The starting design is a three-helix minibinder with this sequence: MSNYEKEVKEVVKKFGDDPIIQELGDLALEKFAPYFEKQEKIDELVENDEVDEEELHEENEPEDDEKFTDLVKFLSEAYEKLKKKKKEKNQ

Its target is RNA 3'-terminal-phosphate cyclase (ATP) from Pseudomonadota, possibly a single domain of it: MIRIDGSFGEGGGQIVRTALALSCITGKSFEIYNIRKGRKKPGLRPQHLTGVRAAKAISGAVVKGDALDSTKLSFSPGKVRGGNIASMYRS

Modelled complex:
Amino acid sequence: MIRIDGSFGEGGGQIVRTALALSCITGKSFEIYNIRKGRKKPGLRPQHLTGVRAAKAISGAVVKGDALDSTKLSFSPGKVRGGNIASMYRS
Amino acid sequence: MSNYEKEVKEVVKKFGDDPIIQELGDLALEKFAPYFEKQEKIDELVENDEVDEEELHEENEPEDDEKFTDLVKFLSEAYEKLKKKKKEKNQ
């Protein structure tokens, strides 16, 4: 299980977005904690939840903590291949 | 260079020591810079209470959803190409 400190650097949303994208691509699960710790509005904001929903749709993931203000997110992708992403948008 | 680059690279590092994954991180930063920069700008506006967060999110959600999907699709295709190239090189 990959564990990521969501407060790294400035504790921005790029940590969440990058982890979601790489998880979808590699099929590796991750858990991120301390999401946006130290920010005025810690935890997941609406724009981050958009990314979670998109990644879940792409990968068929099992997700925990995908709620506004959550400071912890667990993302376990299903089976996703590059060709399968394209087939999701056929007519 | 902005602080989100350090955040992206930290996440890439957590997904492994694989040179292919590291290259994917570099490609994401290179090819999707406007997307990352837009997301940083949104974070700043929300952090400073300069905007109505819900209204800003509603205005940007369709594009943000599309751009995240584009990022995953691009990196997924790049990942497959880089894996194929590595196999051919080892032959």
């Amino acid at each position: 299980m990959i564990r990521i400190d969501g407060s790294f650097g400035e504790g921005g949303g790029q940590i969440v977005r990058t982890a979601l994208a790489l998880s979808c691509i590699t099929g590796k699960s991750f858990e991120i904690y301390n999401i946006r710790k130290g920010r005025k509005k810690p935890g997941l904001r609406p724009q981050h939840l958009t990314g979670v929903r998109a990644a879940k749709a792409i990968s068929g993931a099992v997700v925990k903590g995908d709620a506004l203000d959550s400071t912890k997110l667990s993302f376990s992708p299903g089976k996703v291949r590059g060709g399968n992403i394209a087939s999701m948008y056929r007519s | 260079m902005s602080n989100y680059e350090k955040e992206v690279k930290e996440v890439v590092k957590k997904f492994g020591d694989d040179p292919i994954i590291q290259e994917l991180g570099d490609l994401a930063l290179e090819k999707f810079a406007p997307y990352f920069e837009k997301q940083e700008k949104i974070d700043e506006l929300v952090e400073n209470d300069e905007v109505d967060e819900e209204e800003l999110h509603e205005e940007n959600e369709p594009e943000d959803d599309e751009k995240f999907t584009d990022l995953v699709k691009f990196l997924s295709e790049a990942y497959e190409k880089l894996k194929k190239k590595k196999k051919e090189k080892n032959q």

The binder's first helix lies along the target's glycine-rich loop and tucks F15 among mostly nonpolar side chains. The second faces the target's R17, R39 and K40, and the third runs from the target's R45 across a hydrophobic surface. Every structure and outcome here comes from computer prediction, with nothing measured in a laboratory.

Binder L24 and Y35 just graze the target's I25 and R17, respectively. After L to K at position 24 and Y to L at position 35, how well does it bind? Far less well, the prediction says. Neither new residue keeps a steady hold on the target. Such faint lost contacts hardly explain the drop, though the lysine may disturb the binder's own packing.

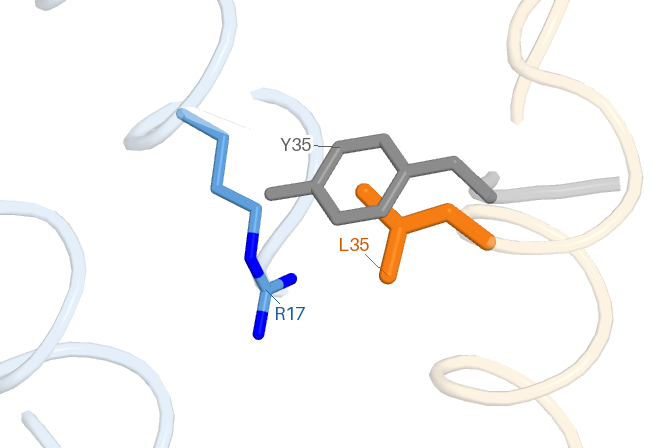
Y to L at position 35 near target R17, with the old side chain gray, the new one orange and target residues blue. Each close-up shows one of several predicted models, with close polar atoms joined by dashes; the text goes by what most predictions agree on, which may be fewer bonds.

Binder V11 rests against target I4, I15, T18 and A19, D43 hydrogen-bonds to target G13 and Q47, and E47 lies along target R39 and K40. Does a mutant with V to T at position 11, D to E at 43 and E to D at 47 bind less well? No, it is predicted to bind better, and becomes the best design so far. T11 keeps only target T18 and A19, but E43 forms a salt bridge with target R36, and D47 with R36 and R39. Better charge pairing probably helps, though no mutation is tested alone.

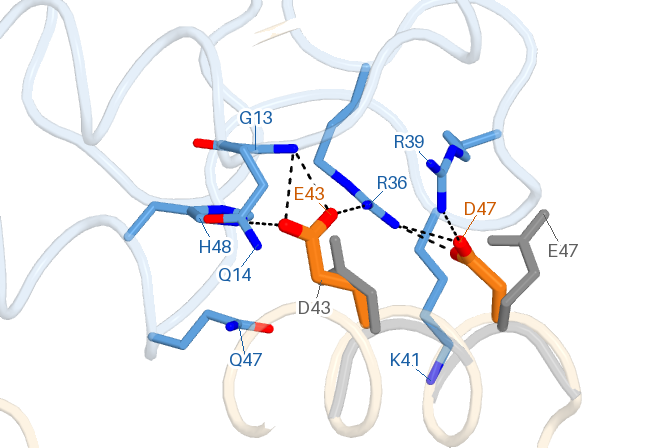
D to E at position 43 and E to D at 47, with target R36, R39 and H48.

Binder Y35 now hydrogen-bonds to target R17, while D65 skims target T50 and A54. Will the target be bound less tightly after Y to E at position 35 and D to L at 65? No, more tightly in the prediction, so these mutations are carried forward too. E35 makes no lasting contact, while L65 settles against target A54. Leucine plausibly suits this nonpolar spot better than a charge, but either mutation could be responsible.

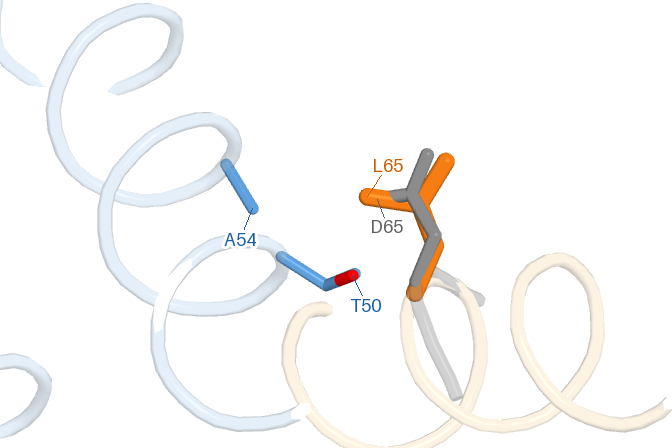
D to L at position 65, with target T50 and A54.

Binder E7 hydrogen-bonds to the backbone of target G11 and G12, V12 touches target L22, and E43 now pairs with target R17 as well as R36. How would E to D at position 7, V to I at 12 and E to D at 43 change the interaction? They are expected to weaken it. I12 adds target T18, but D7 shifts its hydrogen bond to target E10, and D43 loses R17. The shorter acids may lack the necessary reach.

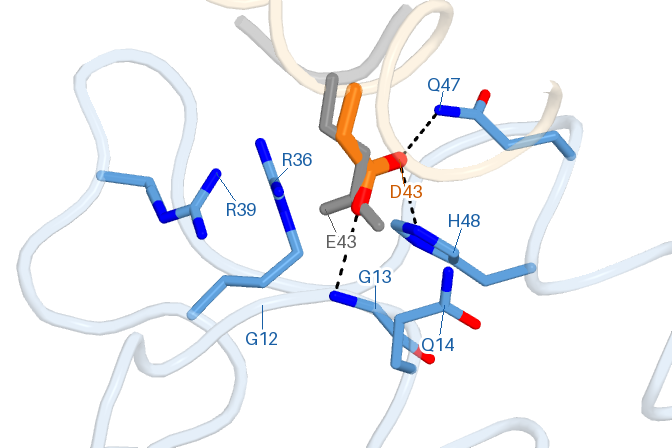
E to D at position 43, with target G13, R36 and Q47.

Binder E10 touches target F8, E53 forms a salt bridge with target R45, and L65 meets target A54. After E to L at position 10, E to H at 53 and L to F at 65, how well does it bind? Probably less well than the best design so far. L10 keeps F8 and F65 spreads onto target T50 and R53, but H53 merely leans on R45 and P46. The lost charge pair may outweigh the extra packing.

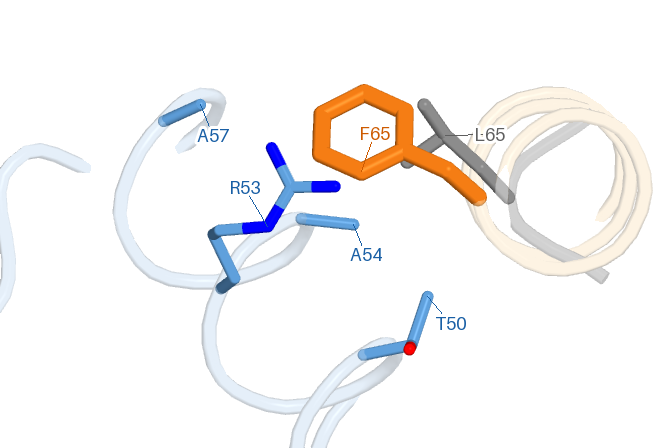
L to F at position 65, with target T50, R53 and A54.

Binder T11 sits against target T18 and A19, E43 bridges target R17 and R36, and P62 has no regular partner. Does a mutant with T to V at position 11, E to D at 43 and P to E at 62 bind less well? Yes, according to the prediction. V11 regains target I4 and I15, and E62 stays unengaged. D43 hydrogen-bonds to target Q47 and H48 but loses its salt bridges, a likely cost.

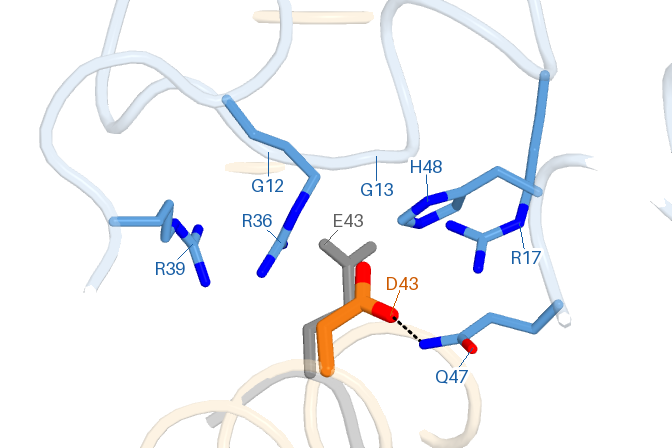
E to D at position 43, with target R17, R36, Q47 and H48.

Starting from those same contacts, will the target be bound less tightly after only T to V at position 11 and E to D at 43? Yes, predicted binding is again weaker, so the loss does not require the mutation at 62. V11 touches more of the target, but binder V12 loses target L22, and D43 keeps R36 without R17. Either shift could matter.

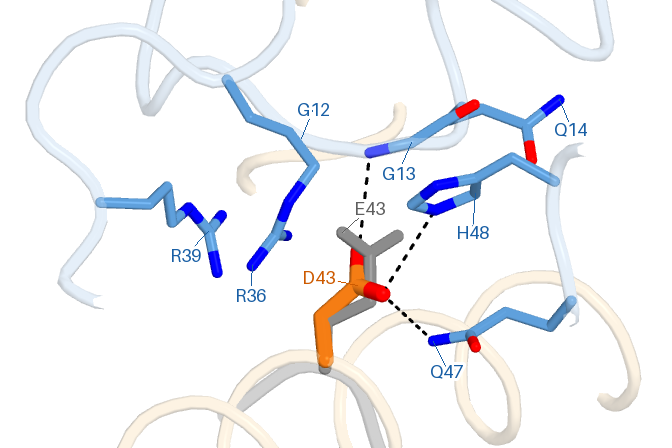
E to D at position 43, with target G13, R36 and Q47.

Binder E53 pairs with target R45, and Y79 covers target I25. How would E to M at position 53 and Y to L at 79 change the interaction? They would weaken it, as modelled. M53 keeps only target P46, and L79 scarcely reaches I25. Both the missing charge and the missing ring may contribute.

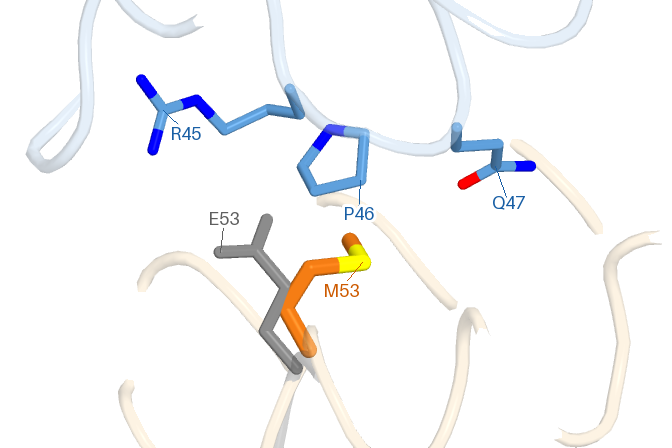
E to M at position 53, with target R45 and P46.

Binder E43 engages target R17, R36 and the G13 backbone, while L75 rests on target I25. After E to V at position 43 and L to W at 75, how well does it bind? Probably far less well. W75 extends to target A21 and L22, but V43 only brushes its neighbors. Valine cannot replace the acid's polar bonds, and tryptophan may also crowd the interface.

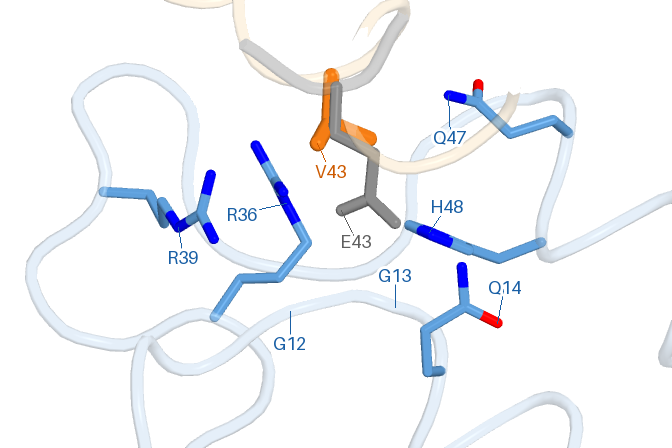
E to V at position 43, with target G13, R36 and R39.

Binder I42 lightly touches target Q47, and E53 holds target R45. Does a mutant with I to V at position 42 and E to M at 53 bind less well? Yes, the prediction is weaker. V42 touches Q47 just as lightly, so suspicion falls on M53, which again gives up the salt bridge.

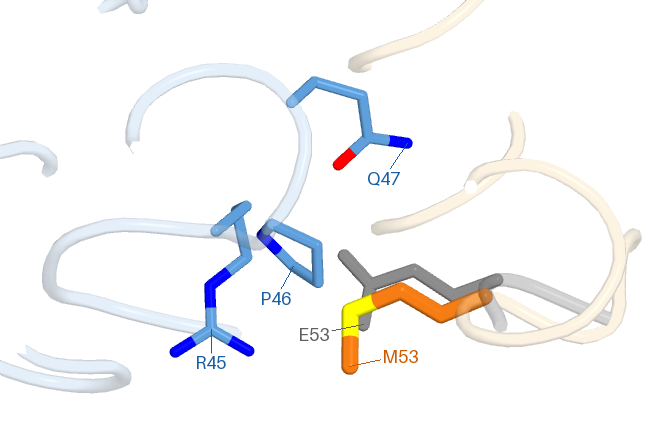
E to M at position 53, with target R45, P46 and Q47.

Binder Y4 meets target Q14, L71 meets target A21, and S76 meets target A86 and Y89. Will the target be bound less tightly after Y to A at position 4, L to F at 71 and S to D at 76? No, about equally tightly in the prediction, and the mutations are not kept. A4 nearly loses Q14, F71 adds target T18, and D76 shifts to target I25. These positions may be tolerant, or gains and losses may cancel.

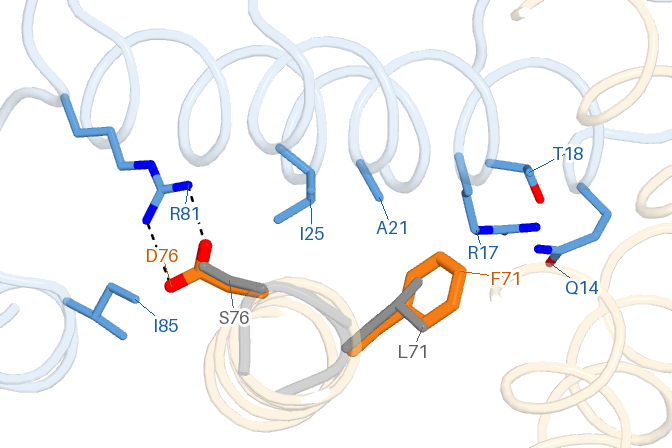
S to D at position 76 and L to F at 71, with target T18, A21 and I25.

Binder F15 nestles among target I2, A19, L22, S23, K28 and F30, while E43 and D47 pair with target R17, R36 and R39 between them. How would F to Y at position 15, E to Q at 43 and D to P at 47 change the interaction? They are predicted to weaken it greatly. Y15 hydrogen-bonds to target A19 and S23 but loses F30. Q43 and P47 form no salt bridges, which probably hurts, and proline may distort the helix.

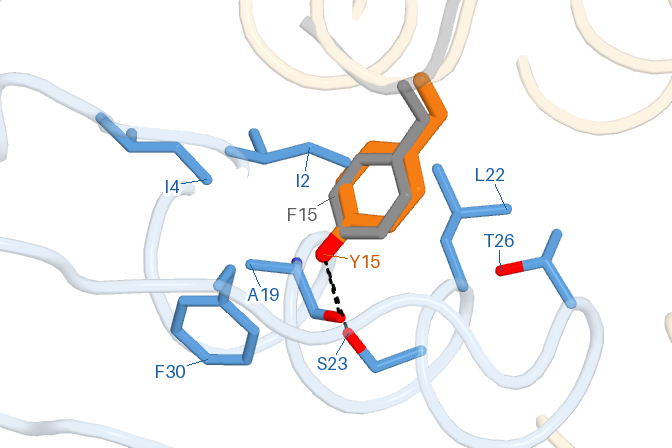
F to Y at position 15, with target A19, S23 and F30.

Binder K14 lies against target I4, and E53 pairs with target R45. After K to R at position 14 and E to K at 53, how well does it bind? Probably less well. R14 adds a hydrogen bond to the target's R3 backbone, but K53 loses the salt bridge and sits near target K41, where like charges should repel.

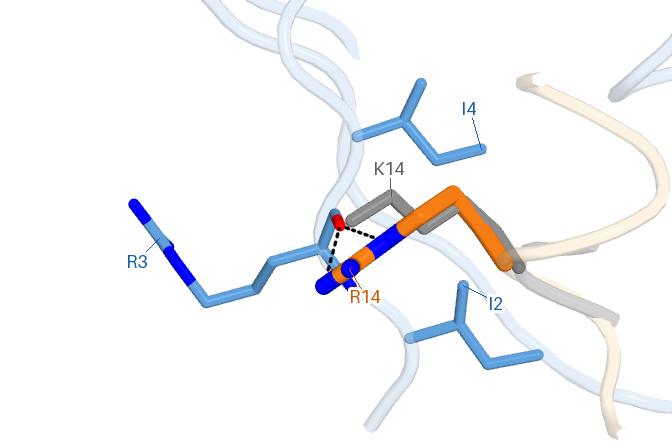
K to R at position 14, with target R3 and I4.

Binder E53 contacts target R45 and P46, while E77 just skims target A86. Does a mutant with E to N at position 53 and E to Y at 77 bind less well? Yes, as computed. Y77 finds no stable partner, and N53 hydrogen-bonds to target Q47 instead. A neutral hydrogen bond seems a poor substitute for the charge pair.

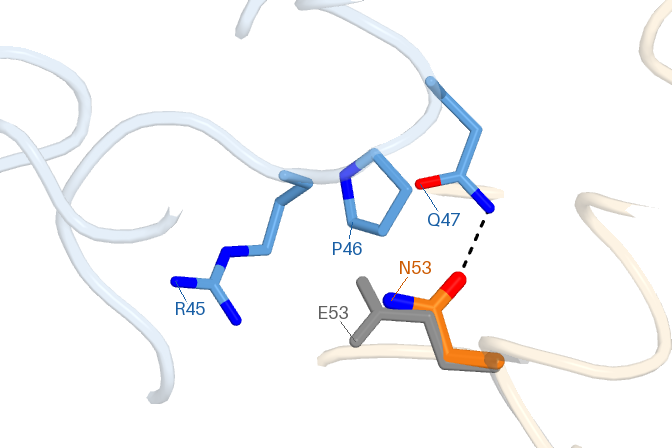
E to N at position 53, with target R45, P46 and Q47.

Binder T11 touches target T18 and A19, E43 bridges target R17 and R36, and D47 bridges R36 and R39. Will the target be bound less tightly after T to V at position 11, E to D at 43 and D to E at 47? Yes, this return to the starting residues lowers predicted binding. V11 regains target I4 and I15, and the acids still reach R36 and R39, but the links from position 43 to R17 and G13 vanish. Side-chain length apparently matters alongside charge.

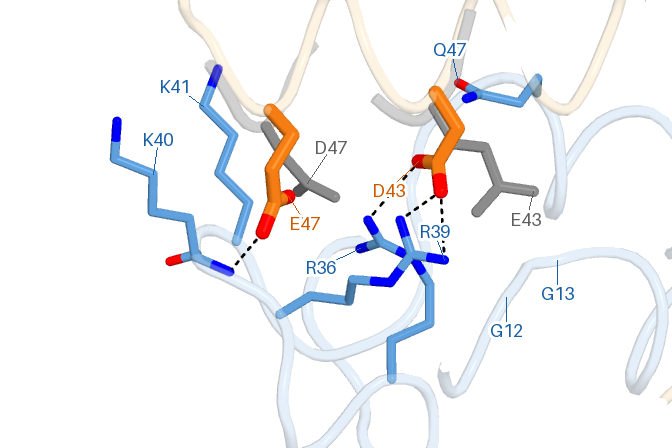
E to D at position 43 and D to E at 47, with target R36, R39 and K40.

Binder E7 bonds to the target's G11 and G12 backbone, E61 engages target T50 and R53, and E77 grazes target A86. How would E to R at position 7, E to D at 61 and E to D at 77 change the interaction? They are expected to weaken it sharply. R7 still bonds to the loop but brings positive charge near target R39. D61 loses its hydrogen bond and salt bridge, and D77 is unengaged. Repulsion and shorter reach may both contribute.

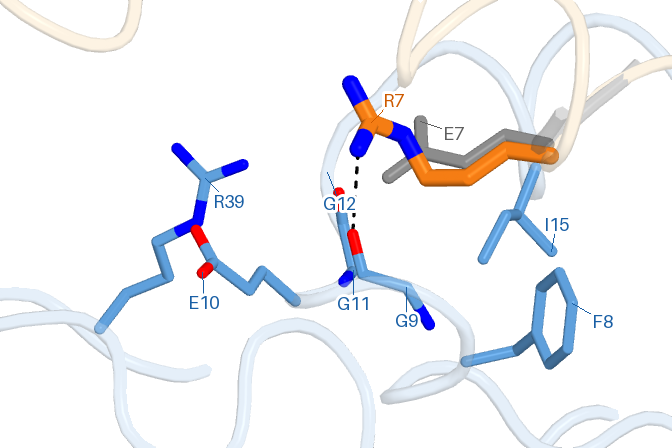
E to R at position 7, with target G9, G11 and R39.

Binder Q39 hydrogen-bonds to target R17, and K73 leans on target Y89. After Q to M at position 39 and K to R at 73, how well does it bind? Probably about as well as before, and the best design so far stands. R73 keeps Y89, while M39 lies against target R17 and Q47, perhaps making up for the lost hydrogen bond.

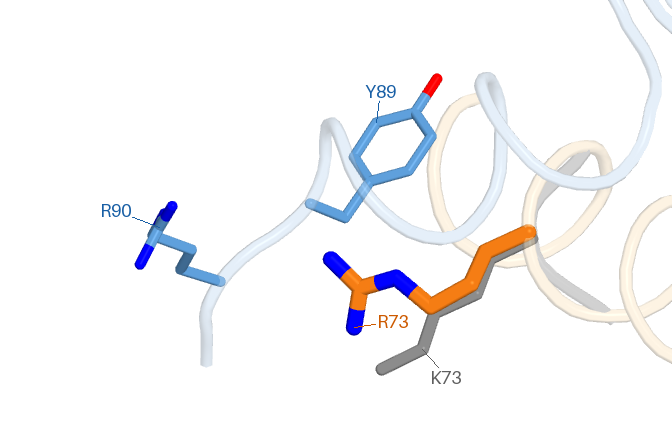
K to R at position 73, with target Y89 and R90.

Binder E10 touches target F8, Q39 bonds to target R17, and S76 meets target A86 and Y89. Does a mutant with E to R at position 10, Q to M at 39 and S to A at 76 bind less well? Yes, in the prediction. R10 keeps F8, M39 again meets R17 and Q47, and A76 shifts to target I85. Since M39 was tolerated before, the other mutations are likelier causes, though their contacts offer little explanation.

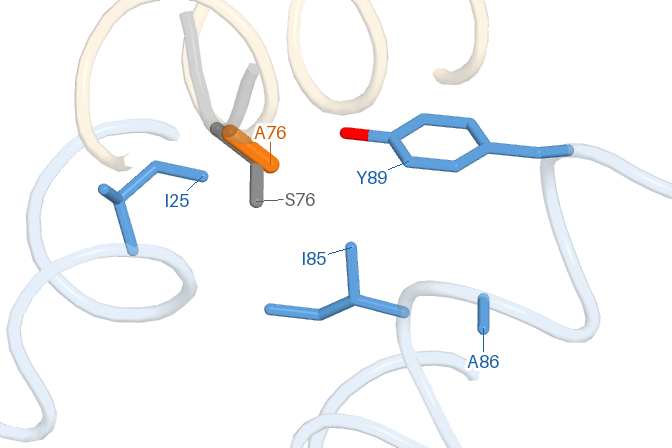
S to A at position 76, with target I85, A86 and Y89.

The best design overall is the third mutant, carrying T11, E35, E43, D47 and L65. It has a confidently modelled interface and is predicted to bind far better than the starting design: MSNYEKEVKETVKKFGDDPIIQELGDLALEKFAPEFEKQEKIEELVDNDEVDEEELHEENEPEDLEKFTDLVKFLSEAYEKLKKKKKEKNQ

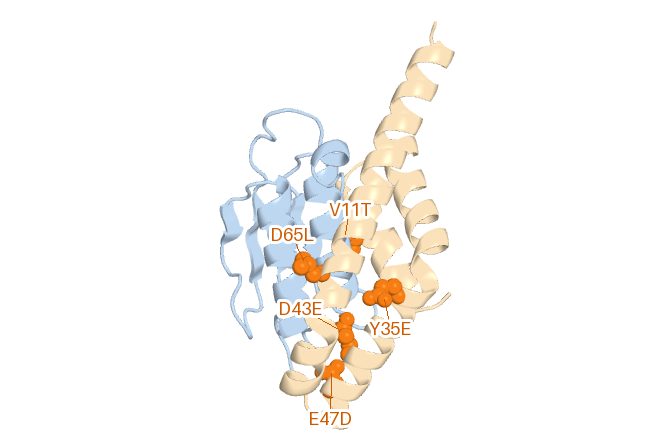
The final complex, with the target pale blue, the binder pale orange and side chains that differ from the start as orange spheres.

Bearing in mind that mutations were always tested in groups, the predictions favor acids of the right length facing this target's basic residues. That means glutamate at binder position 43 for target R17 and R36, aspartate at 47 for R36 and R39, and glutamate at 53 for R45. They also favor keeping binder E7 at the glycine-rich loop and E61 beside target T50 and R53.

Elsewhere, the favored design fills the target's hydrophobic pocket with F15, places the small T11 against target T18 and A19, and covers the nonpolar surface with L65, F68, V72, L75 and Y79. Binder positions 4, 39, 71 and 73 appear more forgiving. The predictions argue against shortening or neutralizing the acid at 43, removing the one at 53, placing positive charge at 7 or 53, and accepting extra packing at the price of a salt bridge.